An antibody Fv against a HIT domain-containing protein

Our starting design is an antibody Fv that sits across two helices and the C-terminal tail of its target, a HIT domain-containing protein from Gammaproteobacteria. Every structure and every effect we discuss comes from computer prediction, and none has been measured.

Here is the target: MFLLDERLNNDSIIVGDFPLCRLLLKNDKNYPWFILVPRREGVTEIFNLSSEDQQQLLVEMSVFSELLKTLFKADKMNIGALGNMVSQLHIHVIARVKTDVTWPQSVWDKLPAKPYANHEIEVIKEQLKSVMPTDFLFK

And here is the starting design: VH: EVQLVESGGGLVQPGGSLRLSCAASGFTDDLRGIHWVRQAPGKGLEWVASISVELGSTSYADSVKGRFTISADTSKNTAYLQMNSLRAEDTAVYYCARGYFWALDYWGQGTLVTVSS VL: DIQMTQSPSSLSASVGDRVTITCRASQSIPIIVAWYQQKPGKAPKLLIYSNSYLQSGVPSRFSGSRSGTDFTLTISSLQPEDFATYYCQQYVNGLATFGQGTKVEIK

Co-folded model of the target and the binder:
């Protein structure tokens, strides 16, 4: 039974589900910062996934990253997985622009999170609804 | 065995109505997105409508807005296309298909709708 | 409105030929493209989803790619069973739209 890690749940807004991954919006409006969490019990590393799920993860990462780059007019996409604090496998997908607050450095450990207001979350969800397929399950 | 089966096609006069059904079976996961795509004789594919089954949200091609209504009954694993105010240009084979990751991965064999005096 | 222009409308080719079919979007926008094969009297069959990913059970001679607003389906070595009509399909703003189709015929 898949359960989202409590820290990921507390630090993020649940957006919905791709076929494999739960999509989260990290509650930090400094960046358009999303997180993909494969919905598989007990998975902490990419190599713990089946070969089929590893391929699906890559597809979801790549396609969603390309969508975000266009949607948020990013100069670069940053993708990473850092599991030292939260061991549940989760993949960060972050849209970066040359004018963002930490360019050209990584976002890790640079600034405190700046929470979204509720109406700002709704704007992002509406943008996503305009581009997501009918099989994406918004939550 | 995964199947989508359309039914409800037939001959109808202009201005008439018809209701198509798309019954799904053999899927191991819940149907999330269902689409209707039509093909007039000797012509290409034209997307008609879609429904996000869980949300109930719907989309329609401009050519059918206001005349066609897509719906779903999850207890029967069935989607429907209610077609009203039918016109000769609506004559086509109507396919239902499952939405998957910006594509349509399983298709029914189609049901023919003929709109003729 | 976003238009997808598929070309050519038909082509003749021999077994073993490399075949290329193109769909061009009218604007540079977030577009996801799928490719379908349809034989006479049959429903379409998904070949390529999300621009370049091969559907399960589809032979590896089929591939998809994107360059800017051009989306391409390639058959590297045409086989007898590949003579069919091919369609691209896009998702834009919640709407799916098909190209006009390309009929691949035996030369």
């Amino acid at each position: 039974m898949f359960l989202l890690d409590e820290r990921l749940n507390n630090d993020s807004i649940i957006v919905g589900d791709f076929p494999l991954c739960r999509l989260l919006l990290k509650n930090d409006k400094n960046y358009p910062w999303f997180i993909l969490v494969p919905r598989r019990e007990g998975v902490t590393e990419i190599f713990n996934l089946s070969s089929e799920d590893q391929q699906q993860l890559l597809v979801e990462m790549s396609v969603f990253s390309e969508l975000l780059k266009t949607l948020f007019k990013a100069d670069k996409m940053n993708i990473g997985a850092l599991g030292n604090m939260v061991s549940q496998l989760h993949i960060h997908v972050i849209a970066r622009v040359k004018t963002d607050v930490t360019w050209p450095q990584s976002v890790w450990d640079k600034l405190p999170a700046k929470p979204y207001a509720n109406h700002e979350i709704e704007v992002i969800k509406e943008q996503l609804k305009s581009v997501m397929p009918t099989d994406f399950l918004f939550k | 065995e995964v199947q989508l089966v359309e039914s409800g096609g037939g001959l109808v006069q202009p201005g008439g109505s018809l209701r198509l059904s798309c019954a799904a079976s053999g899927f191991t996961d819940d149907l999330r997105g269902i689409h209707w795509v039509r093909q007039a004789p000797g012509k290409g594919l034209e997307w008609v409508a879609s429904i996000s089954v869980e949300l109930g949200s719907t989309s329609y091609a401009d050519s059918v807005k206001g005349r066609f209504t897509i719906s779903a009954d999850t207890s029967k694993n069935t989607a429907y296309l209610q077609m009203n105010s039918l016109r000769a240009e609506d004559t086509a084979v109507y396919y239902c298909a499952r939405g998957y990751f910006w594509a349509l991965d399983y298709w029914g064999q189609g049901t023919l709708v003929t709109v003729s005096s | 409105d976003i238009q997808m222009t598929q070309s050519p409308s038909s082509l003749s080719a021999s077994v073993g030929d490399r075949v290329t079919i193109t769909c061009r979007a009218s604007q540079s926008i977030p577009i996801i493209v799928a490719w379908y094969q349809q034989k006479p009297g049959k429903a379409p069959k998904l070949l390529i989803y999300s621009n370049s990913y091969l559907q399960s059970g589809v032979p590896s001679r089929f591939s998809g790619s994107r360059s800017g607003t051009d989306f391409t389906l390639t058959i590297s070595s045409l086989q007898p069973e590949d003579f069919a009509t091919y369609y691209c399909q896009q998702y834009v703003n919640g709407l799916a739209t098909f190209g006009q189709g390309t009929k691949v015929e035996i030369k």

HC and LC mark the binder's heavy and light chains, each numbered sequentially from its first residue. Residues without a chain label belong to the target.

In the middle of the interface is CDR-H3. HC Y100 lies against P19, while HC F101 and HC W102 cover a largely hydrophobic patch that includes F18, V59, V63, L67 and M132. CDR-H1 and CDR-H2 follow the tail around D135, L137 and F138. The light chain meets the helical face from V59 to T70, where LC R66 forms a salt bridge with E66, and also reaches S130 to P133. We compare each design with the best so far, which I call the working design.

We begin with two changes together, HC W102Y and LC Y91N. The tryptophan touches F18, V63, L67, M132 and P133 and hydrogen-bonds to the backbone of V131, while the light-chain tyrosine rests on P133. Predicted affinity turns out higher, and this becomes the working design.

HC Y102 gives up F18 but keeps the rest, including the hydrogen bond, and now leans on V131 too. LC N91 only grazes M132 to T134. Elsewhere HC R32 gains a salt bridge with D135, although hydrogen bonds to Q56 and S130 disappear. Smaller side chains may let the tail settle closer, but we cannot credit either change alone.

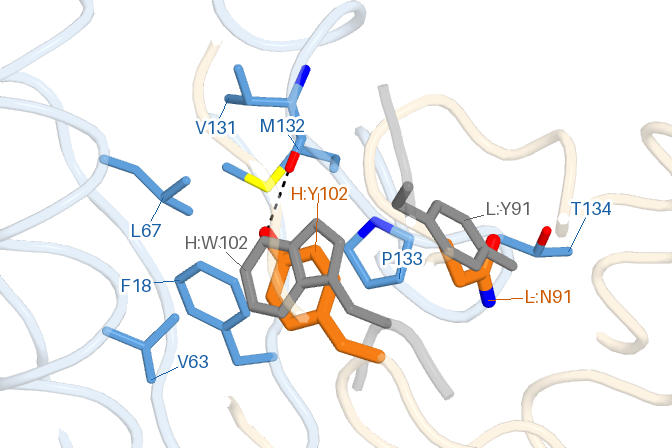
HC W102Y and LC Y91N near V63, L67 and V131 to T134, with old side chains in gray, new ones in orange and target residues in blue. In every panel, a dashed line is a polar contact in that particular model; the text goes by what most predictions agree on, which may be fewer bonds.

Next is HC S52H, in CDR-H2, where the serine just brushes T134 and L137. Set against the working design, the variant is predicted to be an equivalent binder, so we keep serine. The histidine touches D135 and L137 and hydrogen-bonds to the backbone of D135 and F136. These new contacts do not explain why nothing is gained.

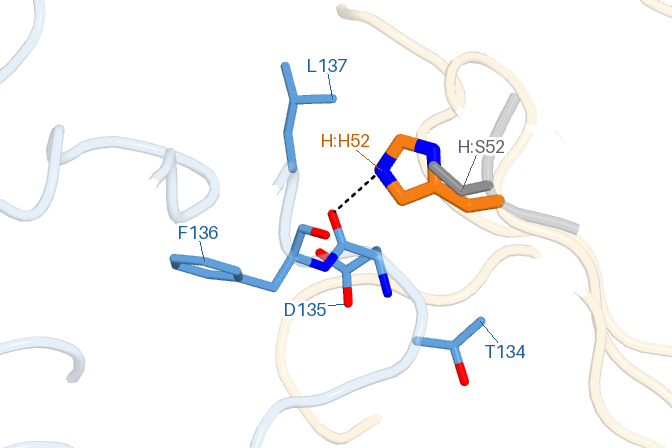
HC S52H beside T134, D135, F136 and L137.

Now take HC Y102V. The tyrosine spans V63, L67 and V131 to P133 and holds the backbone of V131. In the prediction, the change appears to compromise binding severely, and we drop it. The model cannot place this binder with any confidence. Valine is hydrophobic, but probably too short to bridge helix and tail as a ring does.

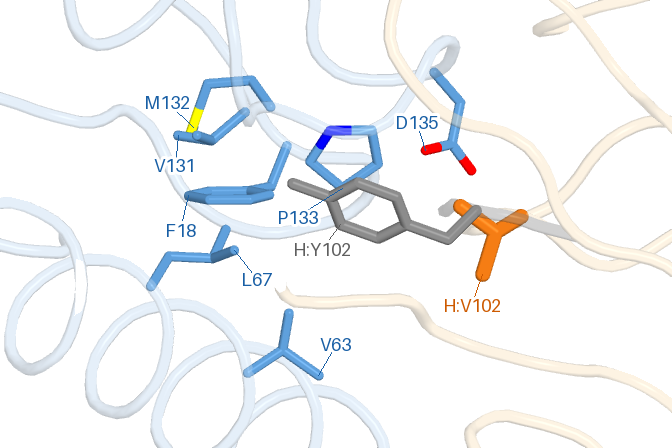
HC Y102V with F18, V63, L67, V131, M132, P133 and D135.

One position back, we have HC F101Y. The phenylalanine sits among F18, P19, V59, E60 and V63, with its backbone hydrogen-bonded to D135. When we assess this variant, it is predicted to bind far less strongly than the working design. No reliable pose emerges, though we have added only a hydroxyl. I would infer a snug, mostly nonpolar site with little room for a polar tip.

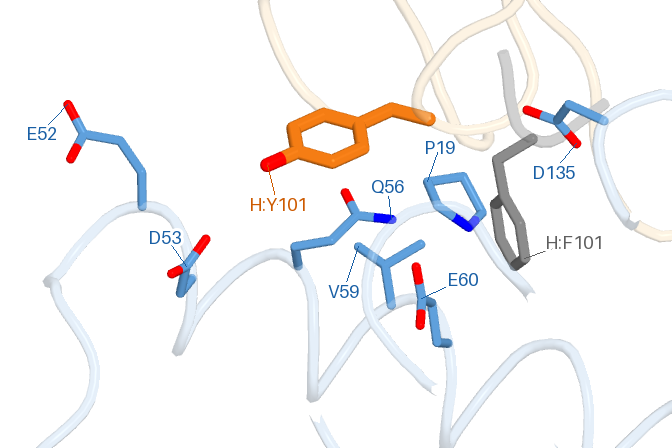
HC F101Y among P19, Q56, V59, E60 and D135.

HC F101L replaces that same ring, the one reaching from F18 and P19 to V63, with a branched aliphatic side chain. Predicted binding is worse than that of the working design, so phenylalanine stays. The binder shifts, and leucine ends up against Q55, Q56 and V59, with a backbone hydrogen bond to Q56. HC R32 leaves D17 and P19 for salt bridges with E52 and D53. The ring's shape seems to help hold the Fv in register.

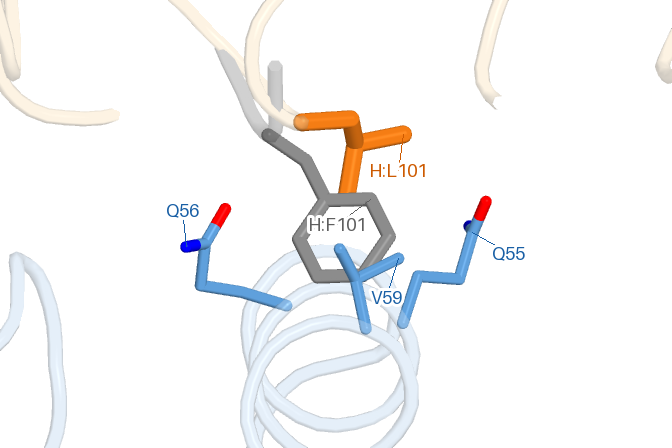
HC F101L near Q55, Q56 and V59, with the old binder laid onto the new pose.

Its neighbor is next, with HC Y100H. In the working design this tyrosine lies against P19. The change yields a binder that is expected to grip the target far less firmly, and we leave it behind. Histidine finds no stable contact, and HC R32 loses both its hydrogen bond to the D17 backbone and its salt bridge with D135. Aromatic rings stack well on proline, and the smaller, more polar imidazole may be a poor substitute.

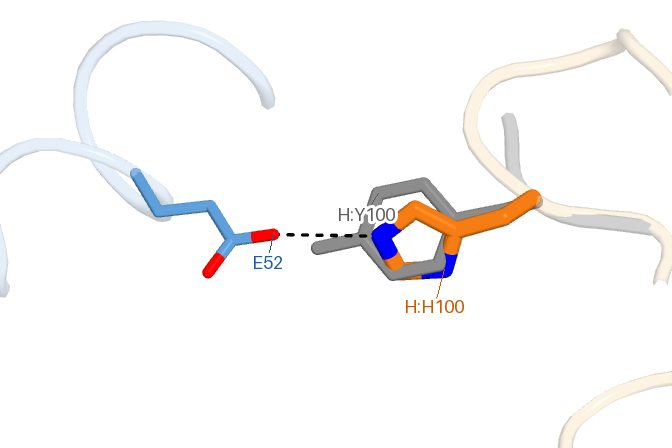
HC Y100H near E52, with the old binder laid onto the new pose.

We now pair HC G99L with HC Y100W. The glycine only skims D135, and the tyrosine again rests on P19. Computed affinity turns out lower, and neither change is kept. Tryptophan still meets P19, and leucine reaches T134 and D135, so the contacts offer no obvious cause. Extra bulk may strain CDR-H3, or the loop may need glycine's flexibility.

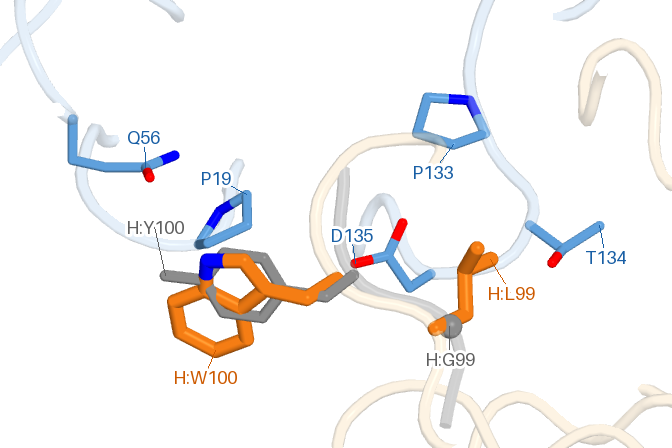
HC G99L and HC Y100W with P19, Q56, P133, T134 and D135.

Over in CDR-H1 we try HC G33A, at another glycine that hardly reaches D135. Set against the working design, this variant is a stronger binder in the prediction, and we carry it forward. Alanine fits against T134 and D135. Its methyl group plausibly fills a small gap beside the tail, and it may also stiffen the loop.

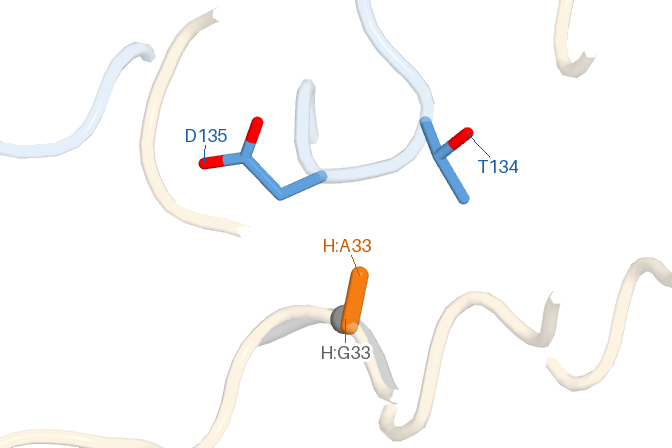
HC G33A beside T134 and D135.

The next design combines HC Y100R and HC Y102H. The first tyrosine covers P19; the second touches V63 and P133 and bonds to the V131 backbone. According to the model, the pair appears to compromise binding badly, and both tyrosines stay. There is no trustworthy pose to inspect. Both replacements are more polar, which probably suits this hydrophobic surface poorly, but we cannot divide the blame.

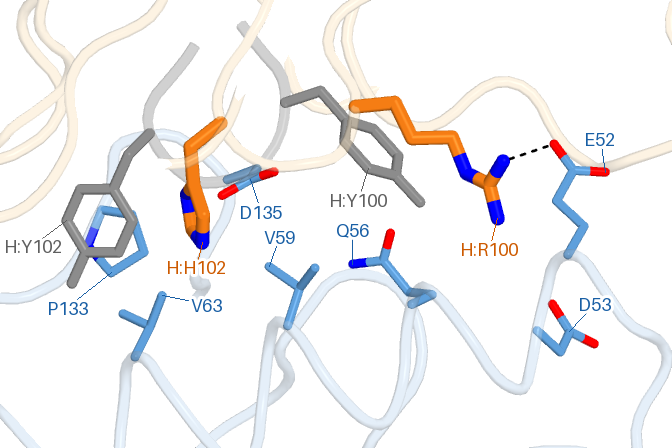
HC Y100R and HC Y102H with E52, D53, Q56, V59, V63, P133 and D135.

Consider HC L55W together with HC Y102F. The leucine touches L137, and the tyrosine sits between V63 and P133, hydrogen-bonded to V131. This variant is predicted to bind about as strongly as the working design, which therefore stands.

Tryptophan extends to K139 and bonds to the backbone of F138. Phenylalanine contacts V63, L67, M132 and P133, losing the V131 bond while its backbone makes one to D135. The salt bridge from HC R32 to D135 also goes. Gains and losses may cancel, but it seems the ring at HC 102 matters more than its hydroxyl.

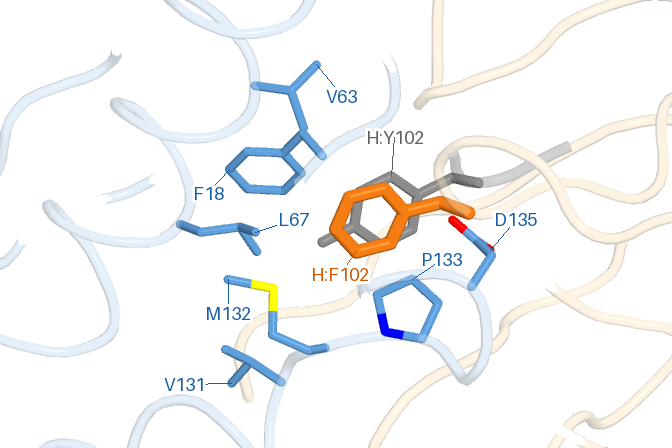
HC Y102F with F18, V63, L67, V131, M132, P133 and D135.

With HC S50D we change a CDR-H2 serine that makes only glancing contact with T134. Predicted binding is on par with that of the working design, so we do not adopt it. Aspartate sits against T134 and hydrogen-bonds to it, and HC Y102 picks up contact with V131. Perhaps the new bond only repays the cost of stripping water from a carboxylate.

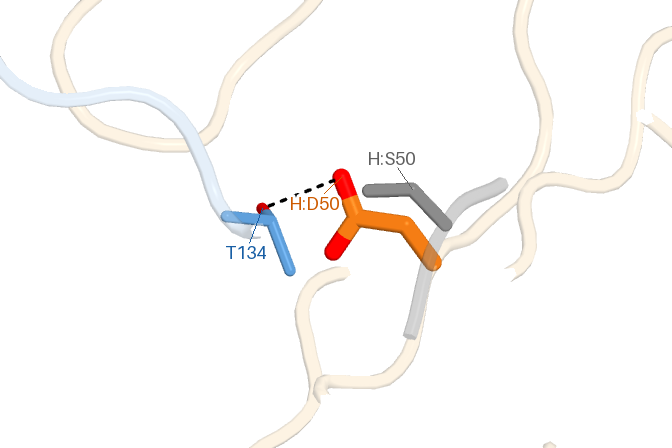
HC S50D beside T134.

Now comes one change on each chain, HC Y100L and LC Y53W, replacing tyrosines that rest on P19 and V59, respectively. They yield a binder modelled as gripping the target much less firmly, and we discard both. The pose moves: leucine lands on E52, tryptophan meets L58 and V59, and HC R32 again abandons D17 and P19 for E52 and D53. Losing the ring over P19 could account for this, though the tryptophan may contribute.

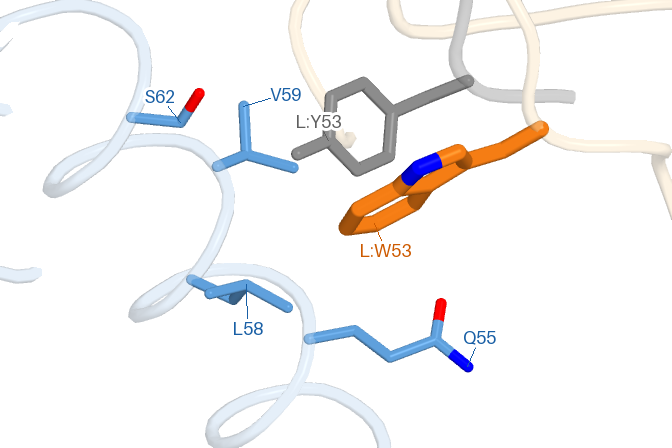
LC Y53W with Q55, L58, V59 and S62.

We turn to HC L55Y with HC G99P. The leucine lies on L137, and the glycine is just within reach of D135. Predicted affinity turns out far lower, so the working design is unchanged. Tyrosine runs along L137 to K139 and bonds to the F138 backbone, proline only grazes T134 and D135, and HC R32 loses P19 and its D135 salt bridge. Since tryptophan made similar contacts at HC 55 in a neutral design, I suspect proline of distorting CDR-H3, although it is not tested alone.

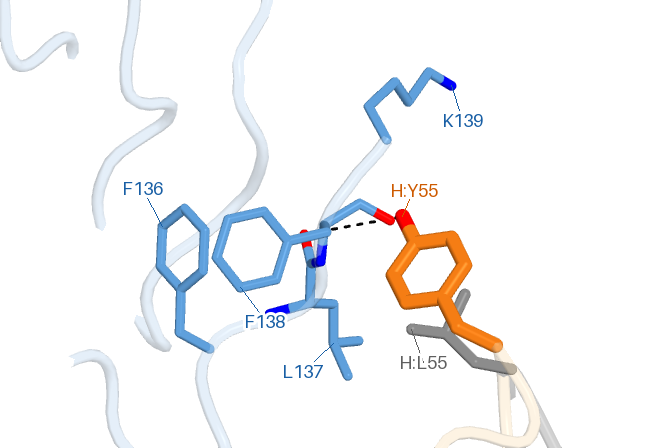
HC L55Y along F136, L137, F138 and K139.

Here is HC F101L again, now with HC A33 present. The phenylalanine still contacts F18, P19, V59, E60 and V63. Set against the working design, the variant is predicted to be a much weaker binder, and it is not kept. This time leucine retains F18, P19 and the backbone bond to D135, but loses V59, E60 and V63. The HC R32 salt bridge and light-chain contacts with L67 and P133 go as well. Leucine apparently cannot cover both sides of the site at once.

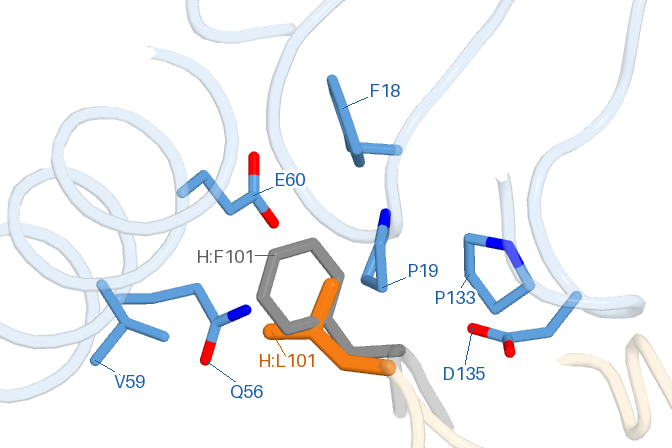
HC F101L with F18, P19, Q56, V59, E60, P133 and D135.

HC L55I swaps the leucine on L137 for its isomer. In the prediction, the change appears to be neutral, and we stay with leucine. Isoleucine keeps L137 and adds F138. This edge of the interface seems fairly indifferent to the exact shape of a hydrophobic side chain.

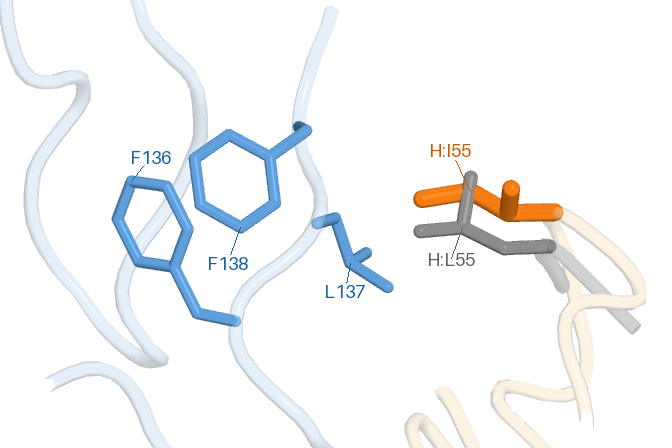
HC L55I beside F136, L137 and F138.

Back on the light chain, we try LC N91D. In the current working design, the asparagine touches P133 and hydrogen-bonds to both the backbone and side chain of T134. The variant is predicted to bind more strongly, and it becomes the working design. Aspartate keeps those interactions and nestles against T134, which HC H35 now contacts too. A carboxylate is a stronger hydrogen-bond acceptor than an amide, so it may hold the threonine better at nearly the same size.

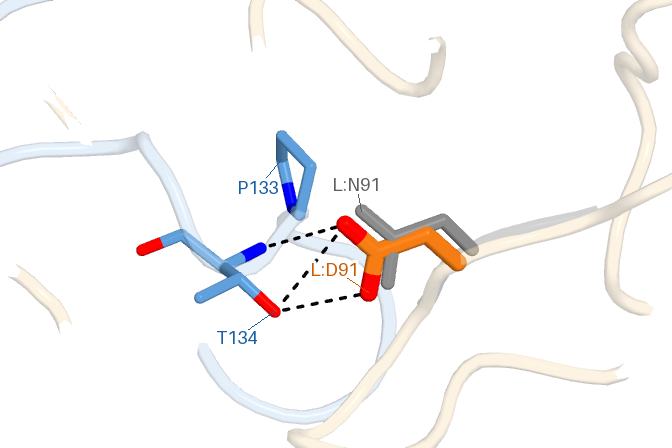
LC N91D beside P133 and T134.

Then we have HC F101K, at the phenylalanine lodged between F18 and P19 on one side and V59, E60 and V63 on the other. Computed binding is far worse than that of the working design, so we keep phenylalanine. The model finds no convincing placement. Although E60 is nearby, a flexible, charged chain probably cannot replace a flat ring on this nonpolar surface.

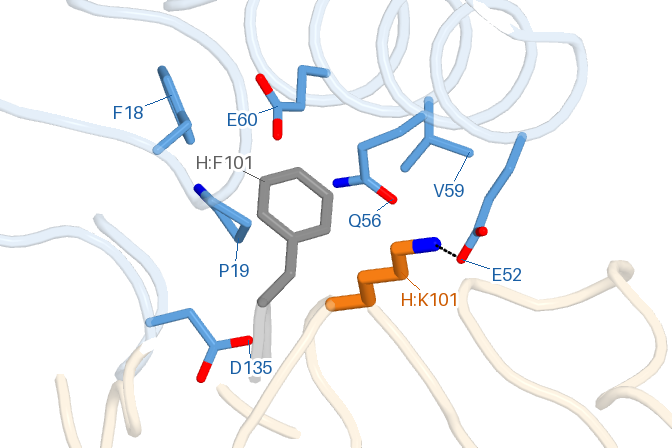
HC F101K with F18, P19, E52, Q56, V59, E60 and D135.

That leaves the design from the LC N91D step as the best overall. Relative to the start, it carries HC G33A, HC W102Y and LC Y91D. It is predicted to bind far better, and its interface is modelled with confidence.

Here is its sequence: VH: EVQLVESGGGLVQPGGSLRLSCAASGFTDDLRAIHWVRQAPGKGLEWVASISVELGSTSYADSVKGRFTISADTSKNTAYLQMNSLRAEDTAVYYCARGYFYALDYWGQGTLVTVSS VL: DIQMTQSPSSLSASVGDRVTITCRASQSIPIIVAWYQQKPGKAPKLLIYSNSYLQSGVPSRFSGSRSGTDFTLTISSLQPEDFATYYCQQDVNGLATFGQGTKVEIK

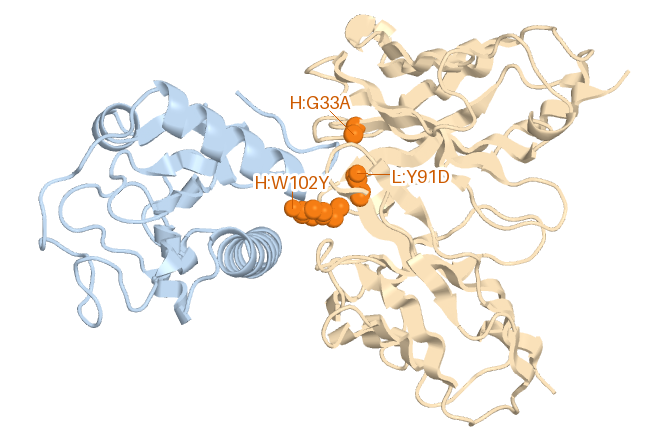
The whole final complex, with the target in pale blue, the binder in pale orange and the side chains that differ from the start as orange spheres.

So what does this target want? The predictions favor an aromatic core in CDR-H3: tyrosine at HC 100 over P19, phenylalanine at HC 101 between F18 and the V59 to V63 helix, and an aromatic ring at HC 102 against M132 and P133, with tyrosine also bonding to V131. Along the tail, they favor compact side chains, namely alanine at HC 33 against T134 and D135 and aspartate at LC 91 hydrogen-bonding to T134. HC R32 reaches D17 and D135 in the best design, and several weaker designs lose one or both contacts, though it is never changed itself.

The predictions argue against putting aliphatic or charged residues into that core, against histidine at HC 100 and against even an added hydroxyl at HC 101. Glycine looks the safer choice at HC 99, although its replacements come only in pairs of changes. At HC 50, 52 and 55, extra contacts bring no predicted gain, so the priority is to preserve the three rings and fit closely around T134 and D135.